Scientist: On our target, D-aminoacyl-tRNA deacylase, the minibinder covers an exposed strand edge, the hydrophobic patch beside it and the C-terminal tail.

Target: MRAVVQKVKKSSVKVDGKVVGQIGKGINALIGITEGDTLEDIEYLKNKILNLRIFEDEEGKLNKSLKDVNGELLVISQFTLYGDCRRGRRPSFIEALSGDKSEKIYNDFVDLCRKEVPNVQTGVFGAHMDVDIQNDGPVTLLIDSKKVF

Starting binder: GYDDDDPGLFPEEDVDLEFTFRLRGLTVTARVAKEEGIIEFQPTNNKNIELIVEAAAAALDLVEEMR

Modelled complex:
Amino acid sequence: MRAVVQKVKKSSVKVDGKVVGQIGKGINALIGITEGDTLEDIEYLKNKILNLRIFEDEEGKLNKSLKDVNGELLVISQFTLYGDCRRGRRPSFIEALSGDKSEKIYNDFVDLCRKEVPNVQTGVFGAHMDVDIQNDGPVTLLIDSKKVF
Amino acid sequence: GYDDDDPGLFPEEDVDLEFTFRLRGLTVTARVAKEEGIIEFQPTNNKNIELIVEAAAAALDLVEEMR
Repeated sequence: MRAVVQKVKKSSVKVDGKVVGQIGKGINALIGITEGDTLEDIEYLKNKILNLRIFEDEEGKLNKSLKDVNGELLVISQFTLYGDCRRGRRPSFIEALSGDKSEKIYNDFVDLCRKEVPNVQTGVFGAHMDVDIQNDGPVTLLIDSKKVF
Repeated sequence: GYDDDDPGLFPEEDVDLEFTFRLRGLTVTARVAKEEGIIEFQPTNNKNIELIVEAAAAALDLVEEMR
């Protein structure tokens, strides 16, 4: 299971020109799900993302987590995090192979985040999403639950 | 990292690998912190999700080649 995490001043997601999720200060998390992902992979990413000390304290040092700053979380499904450079770069093949299983894992991840973060927003799973990001830093991180690096 | 006991912070001194690559005419820097399980990278356009995802995929391919 993979995440691309961005620290944001604000972020939103549109489907068919309509905003379906938005946050202020917090984290935008792009989530990729692969075959063989389990509850252990879900818990690893949740704990890593929520405990990342990427927010500044009063001295300007990155010492605070998402929870410490009462930050918000926007969770976006992004299957191409596991796609190689397949022709057309379309996620449709991955969706066809594992759509229902991936959706369950995605929903379980969101549900676990909601136990610890009051405001968790989402896109629409498997939809074409237009994501707007105001990166605050910039801070852009890649995390992998299988620790392939 | 002399006193590197702050697990919620990823200090830049803990970078095991730093590399630069080109993606669609843009330069991307990736910094690998293996102990933290994190790759930090700076896409030149942090608003473009497609570029960010491609930068992440390219960084993983390069890390795999260096094994």

Colleague: Binder Ile39 and Phe41 pair backbone to backbone with target Leu142 and Thr140, while a binder helix covers the patch. Every structure and outcome here is a computer prediction, not a measurement.

Scientist: Each candidate edits the parent, our best binder so far. Binder Glu36 hydrogen-bonds through its backbone to target Lys48, and Gly37 only grazes the target. How does p.Glu36Arg + p.Gly37Asp affect binding?

Colleague: Favourably: predicted binding improves, and this becomes the parent. Arg36 makes backbone hydrogen bonds with target Val148 and Phe149. Asp37 forms a salt bridge with target Lys48 and hydrogen-bonds to Tyr44 and the Asp144 backbone. Together they probably anchor this binder loop.

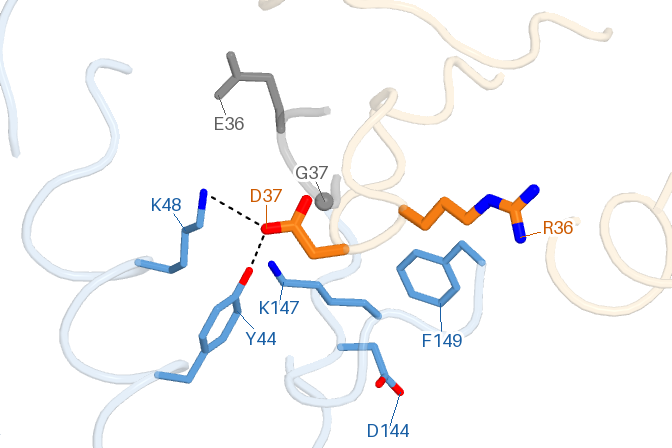
Edits p.Glu36Arg + p.Gly37Asp, old side chains gray and new orange, with target Tyr44, Lys48, Asp144 and Phe149 in blue. Throughout, dashed lines are the polar contacts of just the one model drawn; the description keeps to bonds found in a majority of the models.

Scientist: Binder Ile39 rests against target Leu142 and Phe149, while loop residue Asn45 skims target Pro138. Does p.Ile39Ser + p.Asn45Tyr push affinity up or down?

Colleague: Far down, by prediction, with no reliable placement of the binder. Small, polar serine may forfeit essential hydrophobic packing, though tyrosine could contribute.

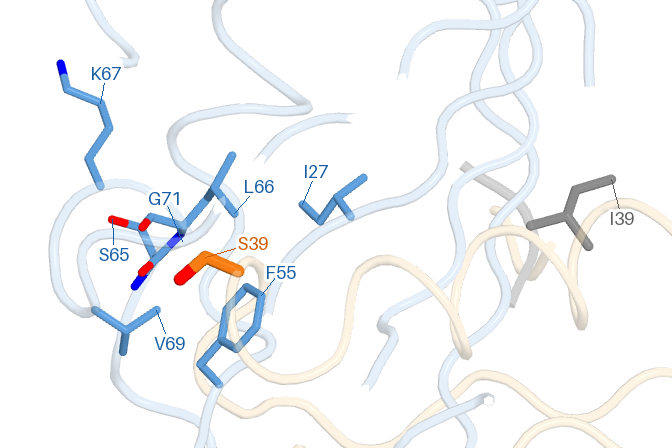
Edit p.Ile39Ser overlaid on the parent's pose, with target Ile27, Phe55 and Leu66.

Scientist: Binder Arg36 holds the target's tail, and loop residue Lys47 brushes target Val131 and Ile133. Verdict on p.Arg36Phe + p.Lys47Val?

Colleague: Neutral, as modelled, so the parent stays. Phe36's backbone bonds to target Lys48, Val47 makes no lasting contact, and binder Asp37 loses its salt bridge. New tail contacts from binder Lys34 and Arg67 may compensate.

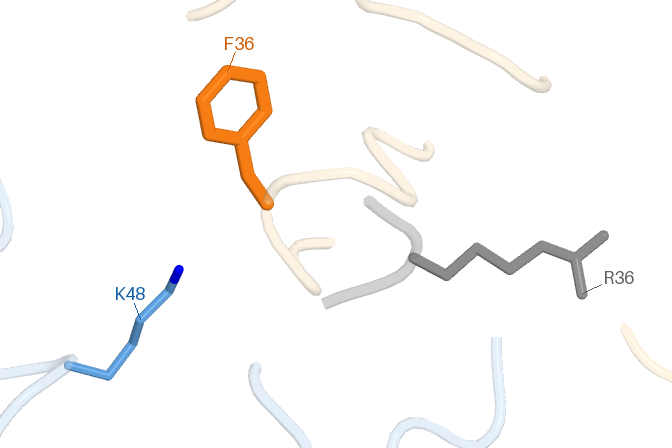
Edit p.Arg36Phe near target Lys48, with the parent overlaid on the new pose.

Scientist: Near the binder's end, Val63 touches target Phe149 and Arg67 hydrogen-bonds to its backbone. Is p.Val63Ile + p.Arg67Ile at least as good as the parent?

Colleague: No, it is predicted to fall far short. Ile63 still touches Phe149, but Ile67 hardly reaches it. Isoleucine's side chain cannot hydrogen-bond, which may loosen the tail.

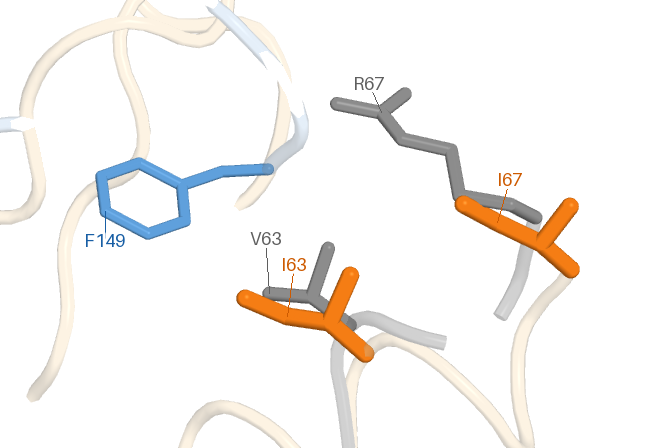
Edits p.Val63Ile + p.Arg67Ile beside target Phe149.

Scientist: Binder Ile39 and Arg67 both engage target Phe149. What is the effect of p.Ile39Ala + p.Arg67Val?

Colleague: Predicted binding suffers greatly, and no dependable pose emerges. Removing strand packing and a tail hydrogen bond together is probably too costly.

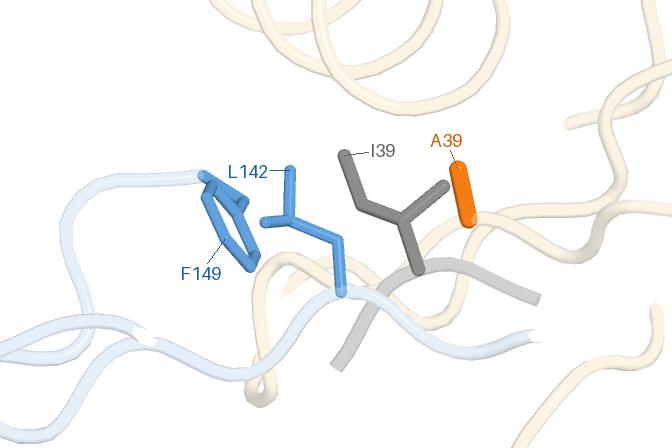
Edit p.Ile39Ala overlaid on the parent's pose, with target Leu142 and Phe149.

Scientist: Binder Phe41 lies against target Thr140 and Leu142, while Arg36 holds the tail. Up or down with p.Arg36Glu + p.Phe41Ala?

Colleague: Computed affinity goes sharply down, leaving the pose uncertain. The starting binder docks with Glu36, so I suspect the lost phenyl ring, though this pair cannot prove it.

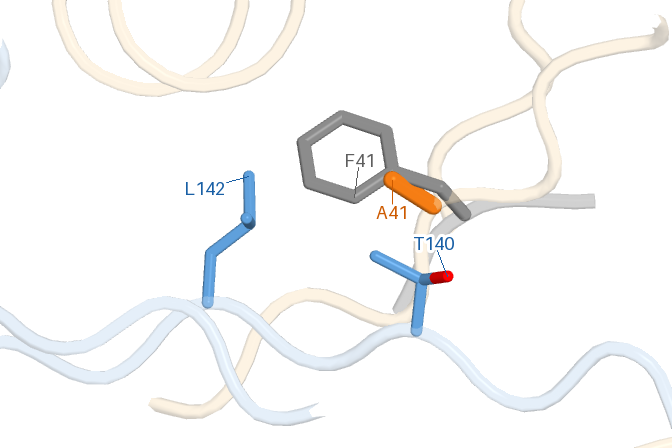
Edit p.Phe41Ala beside target Thr140 and Leu142.

Scientist: Binder loop residue Leu9 touches target Ile54 and Leu141; strand residue Ile38 touches target Leu52, Leu141 and Ile143. Verdict on p.Leu9Ala + p.Ile38Val?

Colleague: Predicted neutral, and not carried forward. Both smaller side chains still reach Leu141, which may be enough despite the contacts they give up.

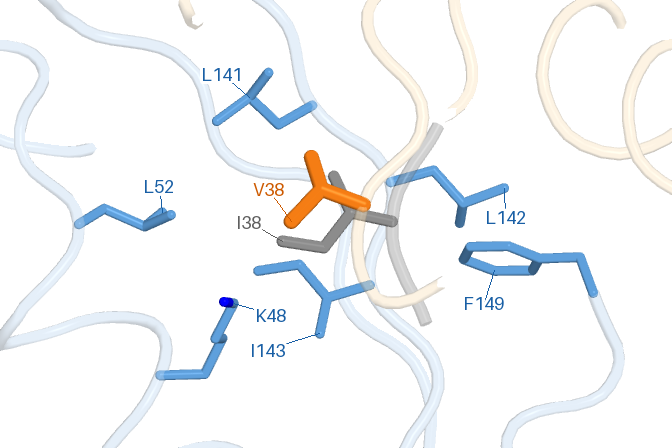
Edit p.Ile38Val among target Leu52, Leu141 and Ile143.

Scientist: Glu40 on the binder's strand meets target Leu141, and Ile52 on its helix meets target Gln6. Does p.Glu40Met + p.Ile52Thr reach the parent's standard?

Colleague: Yes, it matches the parent in prediction without replacing it. Met40 keeps the Leu141 contact, and Thr52 adds a hydrogen bond to Gln6, perhaps merely replacing one with water.

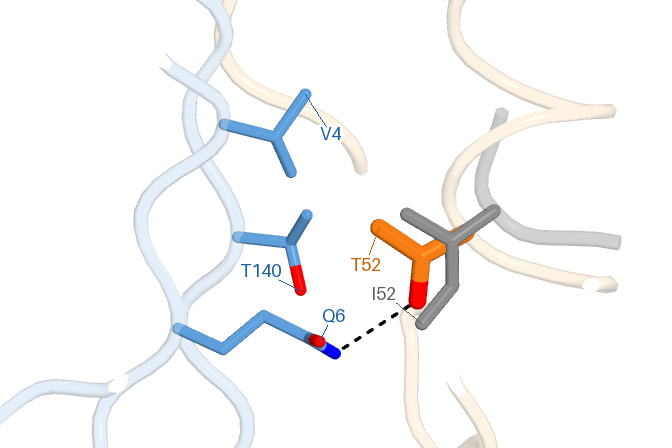
Edit p.Ile52Thr near target Val4, Gln6 and Thr140.

Scientist: Binder Arg36 bonds to target Val148 and Phe149, and loop residue Asn46 grazes target Gln6. How would you characterise p.Arg36Lys + p.Asn46Arg?

Colleague: Unfavourable: modelled binding suffers. Lys36 keeps the Phe149 bond but loses Val148, and Arg46 remains peripheral. The Phe36 candidate loses both bonds without penalty, so contacts don't fully explain this.

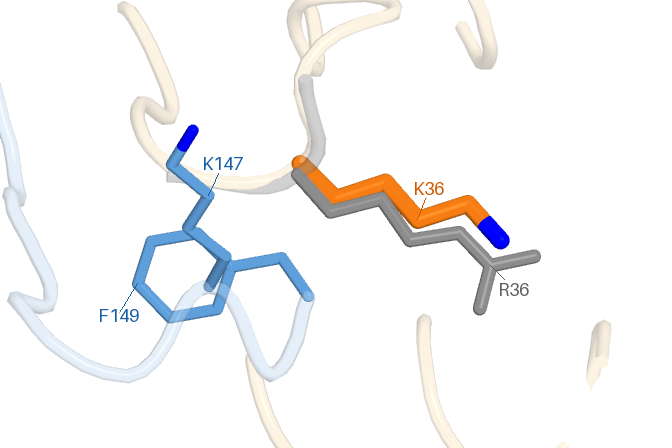
Edit p.Arg36Lys beside target Lys147 and Phe149.

Scientist: Binder loop residue Glu35 skims target Lys48 and Lys147; helix residue Leu60 sits against target Leu142 and Phe149. Which way does p.Glu35Ile + p.Leu60Lys move affinity?

Colleague: Steeply down, in the prediction. Ile35 has no stable contact, and Lys60 leaves Leu142 and lies near target Arg2 and Arg86. Repulsion between positive charges is a likely cause.

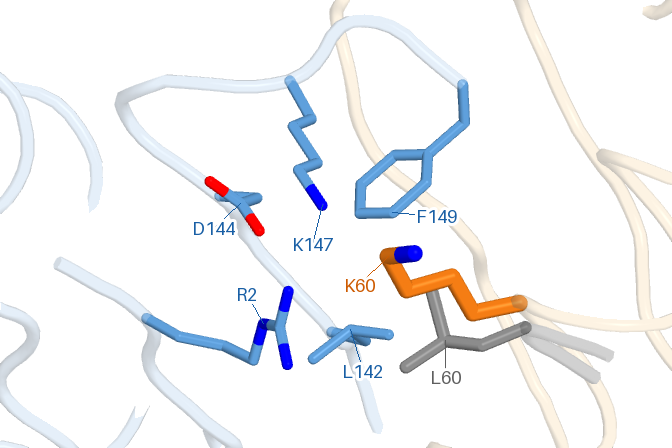
Edit p.Leu60Lys near target Arg2, Leu142 and Phe149.

Scientist: Binder Glu40 touches target Leu141, and binder Val63 touches target Phe149. Verdict on p.Glu40Gln + p.Val63Ala?

Colleague: Detrimental to predicted binding. Gln40 keeps its contact, but Ala63 no longer reaches Phe149, suggesting that the ring needs more nonpolar cover than alanine offers here.

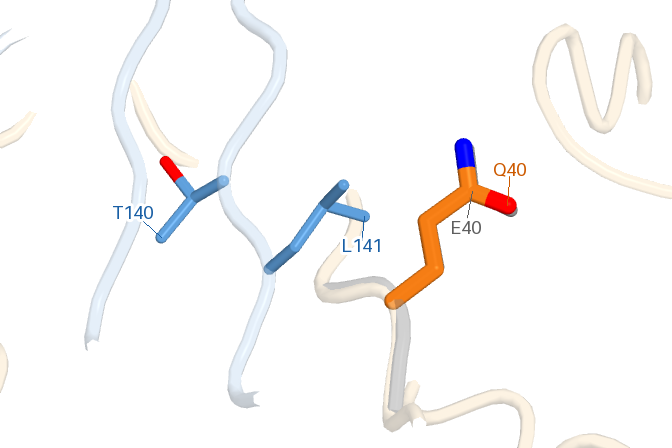
Edit p.Glu40Gln beside target Thr140 and Leu141.

Scientist: In the binder's helix, Ala57 has no consistent partner, while Leu60 contacts target Leu142 and Phe149. Does p.Ala57Val + p.Leu60Ala measure up to the parent?

Colleague: Yes, it is predicted to surpass it, and becomes the parent. Val57 reaches target Leu81, Ala60 retains Phe149, and binder Phe41 gains target Leu141. Redistributing hydrophobic bulk may seat the helix better, though neither edit is tested alone.

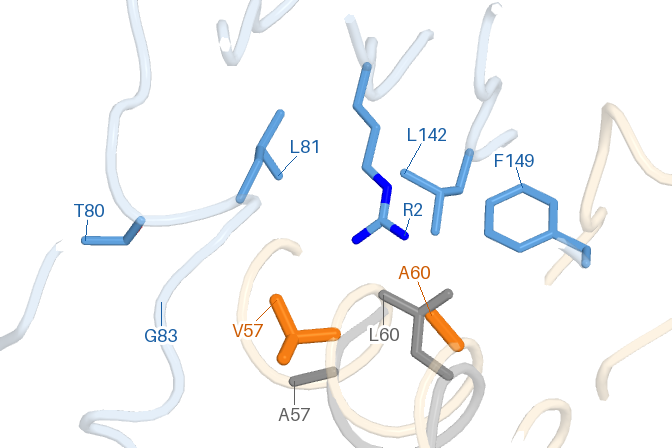
Edits p.Ala57Val + p.Leu60Ala with target Leu81, Leu142 and Phe149.

Scientist: Binder Arg36 holds the tail, and Asp37 engages target Tyr44, Lys48, Asp144 and Lys147. What does p.Arg36Gln + p.Asp37Tyr do?

Colleague: Binding is expected to suffer. Gln36 lets go of the tail, and Tyr37 keeps only Lys147. Dismantling the loop's salt bridge and hydrogen bonds probably accounts for it.

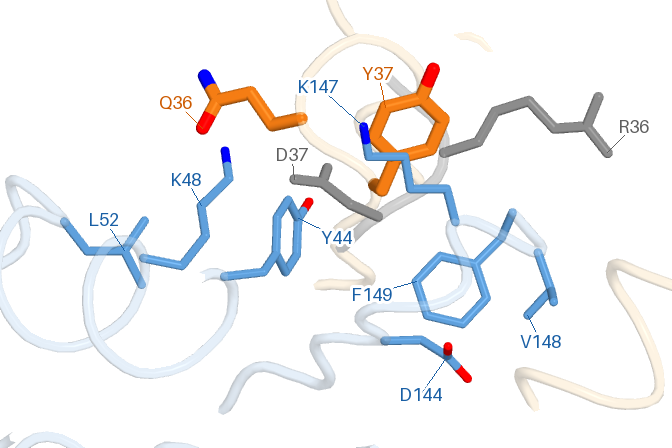
Edits p.Arg36Gln + p.Asp37Tyr among target Tyr44, Lys48, Lys147 and Phe149.

Scientist: Binder Asp37 carries that polar network, whereas helix residue Glu50 has no regular target partner. Up or down for p.Asp37Leu + p.Glu50Leu?

Colleague: Predicted affinity drops a long way, with no trustworthy pose. Leucine resembles aspartate in shape but lacks its carboxylate, so lost polar bonding is a plausible reason.

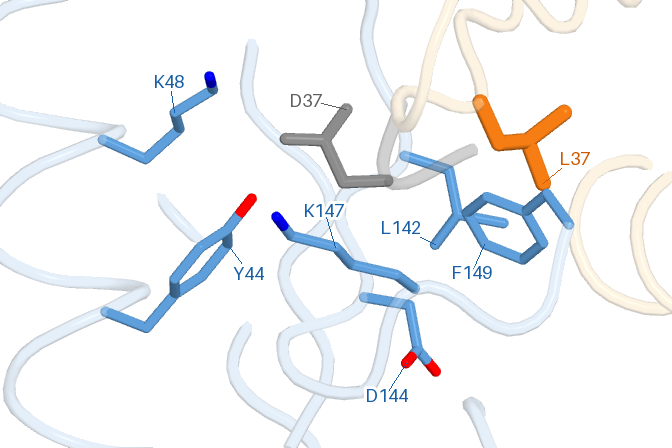
Edit p.Asp37Leu overlaid on the parent's pose, with target Tyr44, Lys48 and Asp144.

Scientist: Binder helix residue Ala56 nestles against target Leu142, and Arg67 bonds to target Phe149. Verdict on p.Ala56Arg + p.Arg67Tyr?

Colleague: Severely detrimental, as computed, and the binder finds no convincing position. Arginine probably crowds a tight hydrophobic site, while tyrosine may sacrifice the tail bond.

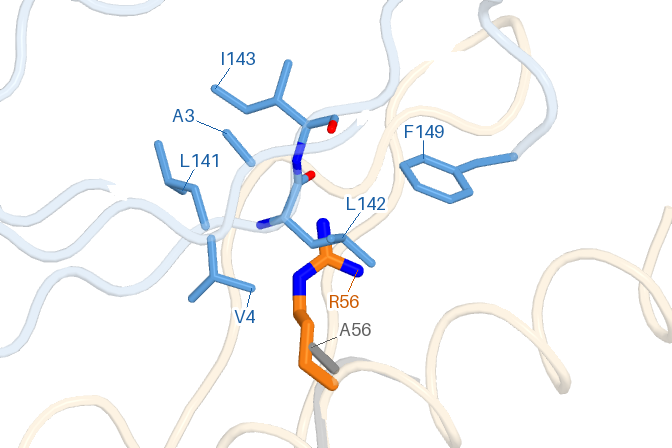
Edit p.Ala56Arg overlaid on the parent's pose, with target Val4, Leu142 and Phe149.

Scientist: Binder Asp37 pairs with target Lys48 and Asp144, and binder Phe41 covers target Thr140 through Leu142. Does p.Asp37Val + p.Phe41Met at least equal the parent?

Colleague: No, its predicted binding falls far below. The pose shifts: binder Val37 now pairs with target Leu142 and binder Ile39 with target Thr140, leaving Met41 disengaged. The strand apparently slips by two residues, perhaps because valine suits Ile39's former hydrophobic seat.

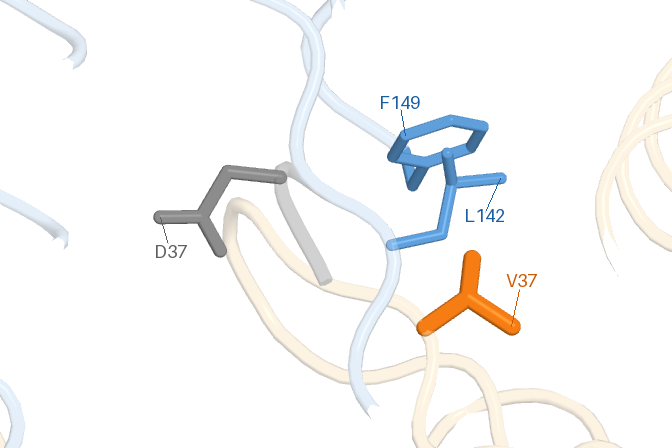
Edit p.Asp37Val near target Leu142 and Phe149, with the parent overlaid on the new pose.

Scientist: Binder Phe41 lies on that same target strand, and helix residue Ile49 touches target Leu30, Val131 and Ile133. What is the effect of p.Phe41Leu + p.Ile49Arg?

Colleague: Favourable: computed binding improves, making this the parent. Leu41 preserves the Thr140 pairing. Arg49 still lies against Leu30 and Val131 and adds a hydrogen bond to the backbone of target Met129. Its nonpolar stem and polar tip may both suit this site, though either edit could drive the gain.

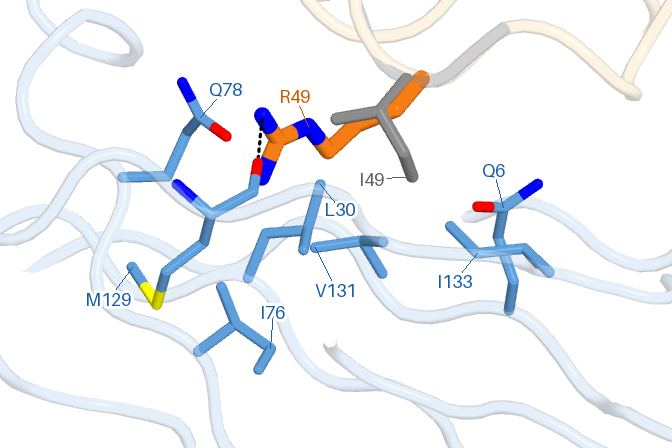
Edit p.Ile49Arg among target Leu30, Met129 and Val131.

Scientist: Which candidate is best overall?

Colleague: That one, with a confidently modelled interface and predicted binding far better than the start. It carries p.Glu36Arg + p.Gly37Asp + p.Phe41Leu + p.Ile49Arg + p.Ala57Val + p.Leu60Ala.

Final binder: GYDDDDPGLFPEEDVDLEFTFRLRGLTVTARVAKERDIIELQPTNNKNRELIVEAAVAAADLVEEMR

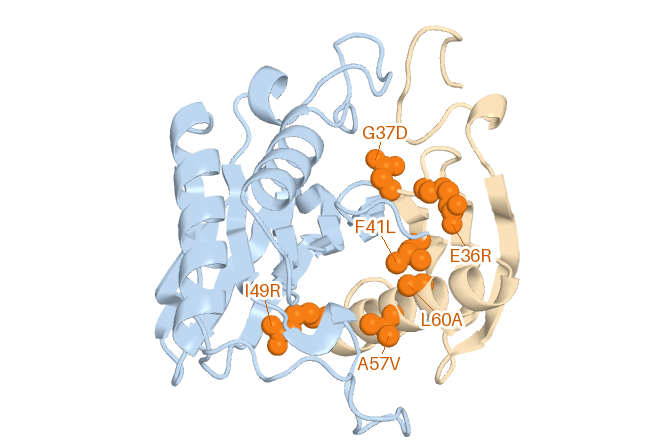
The final complex, target pale blue and binder pale orange, with side chains that differ from the start as orange spheres.

Scientist: So what does this target want from a binder?

Colleague: The predictions favour a strand paired with target Thr140 and Leu142, with isoleucine at binder position 39 and leucine or phenylalanine at 41. In the preceding loop, they favour Asp37 facing target Tyr44 and Lys48, with Arg36 against the tail. Along the binder's helix, they favour Arg49, small residues at 56 and 60, and valines at 57 and 63, followed by Arg67 bonding to target Phe149. Binder positions 9, 38, 40 and 52 look more forgiving.

Because the edits come in pairs, individual preferences remain inferences. Still, the predictions argue against small side chains at binder positions 39 or 41, hydrophobic replacements at 37 or 67, and positive charge at 56 or 60.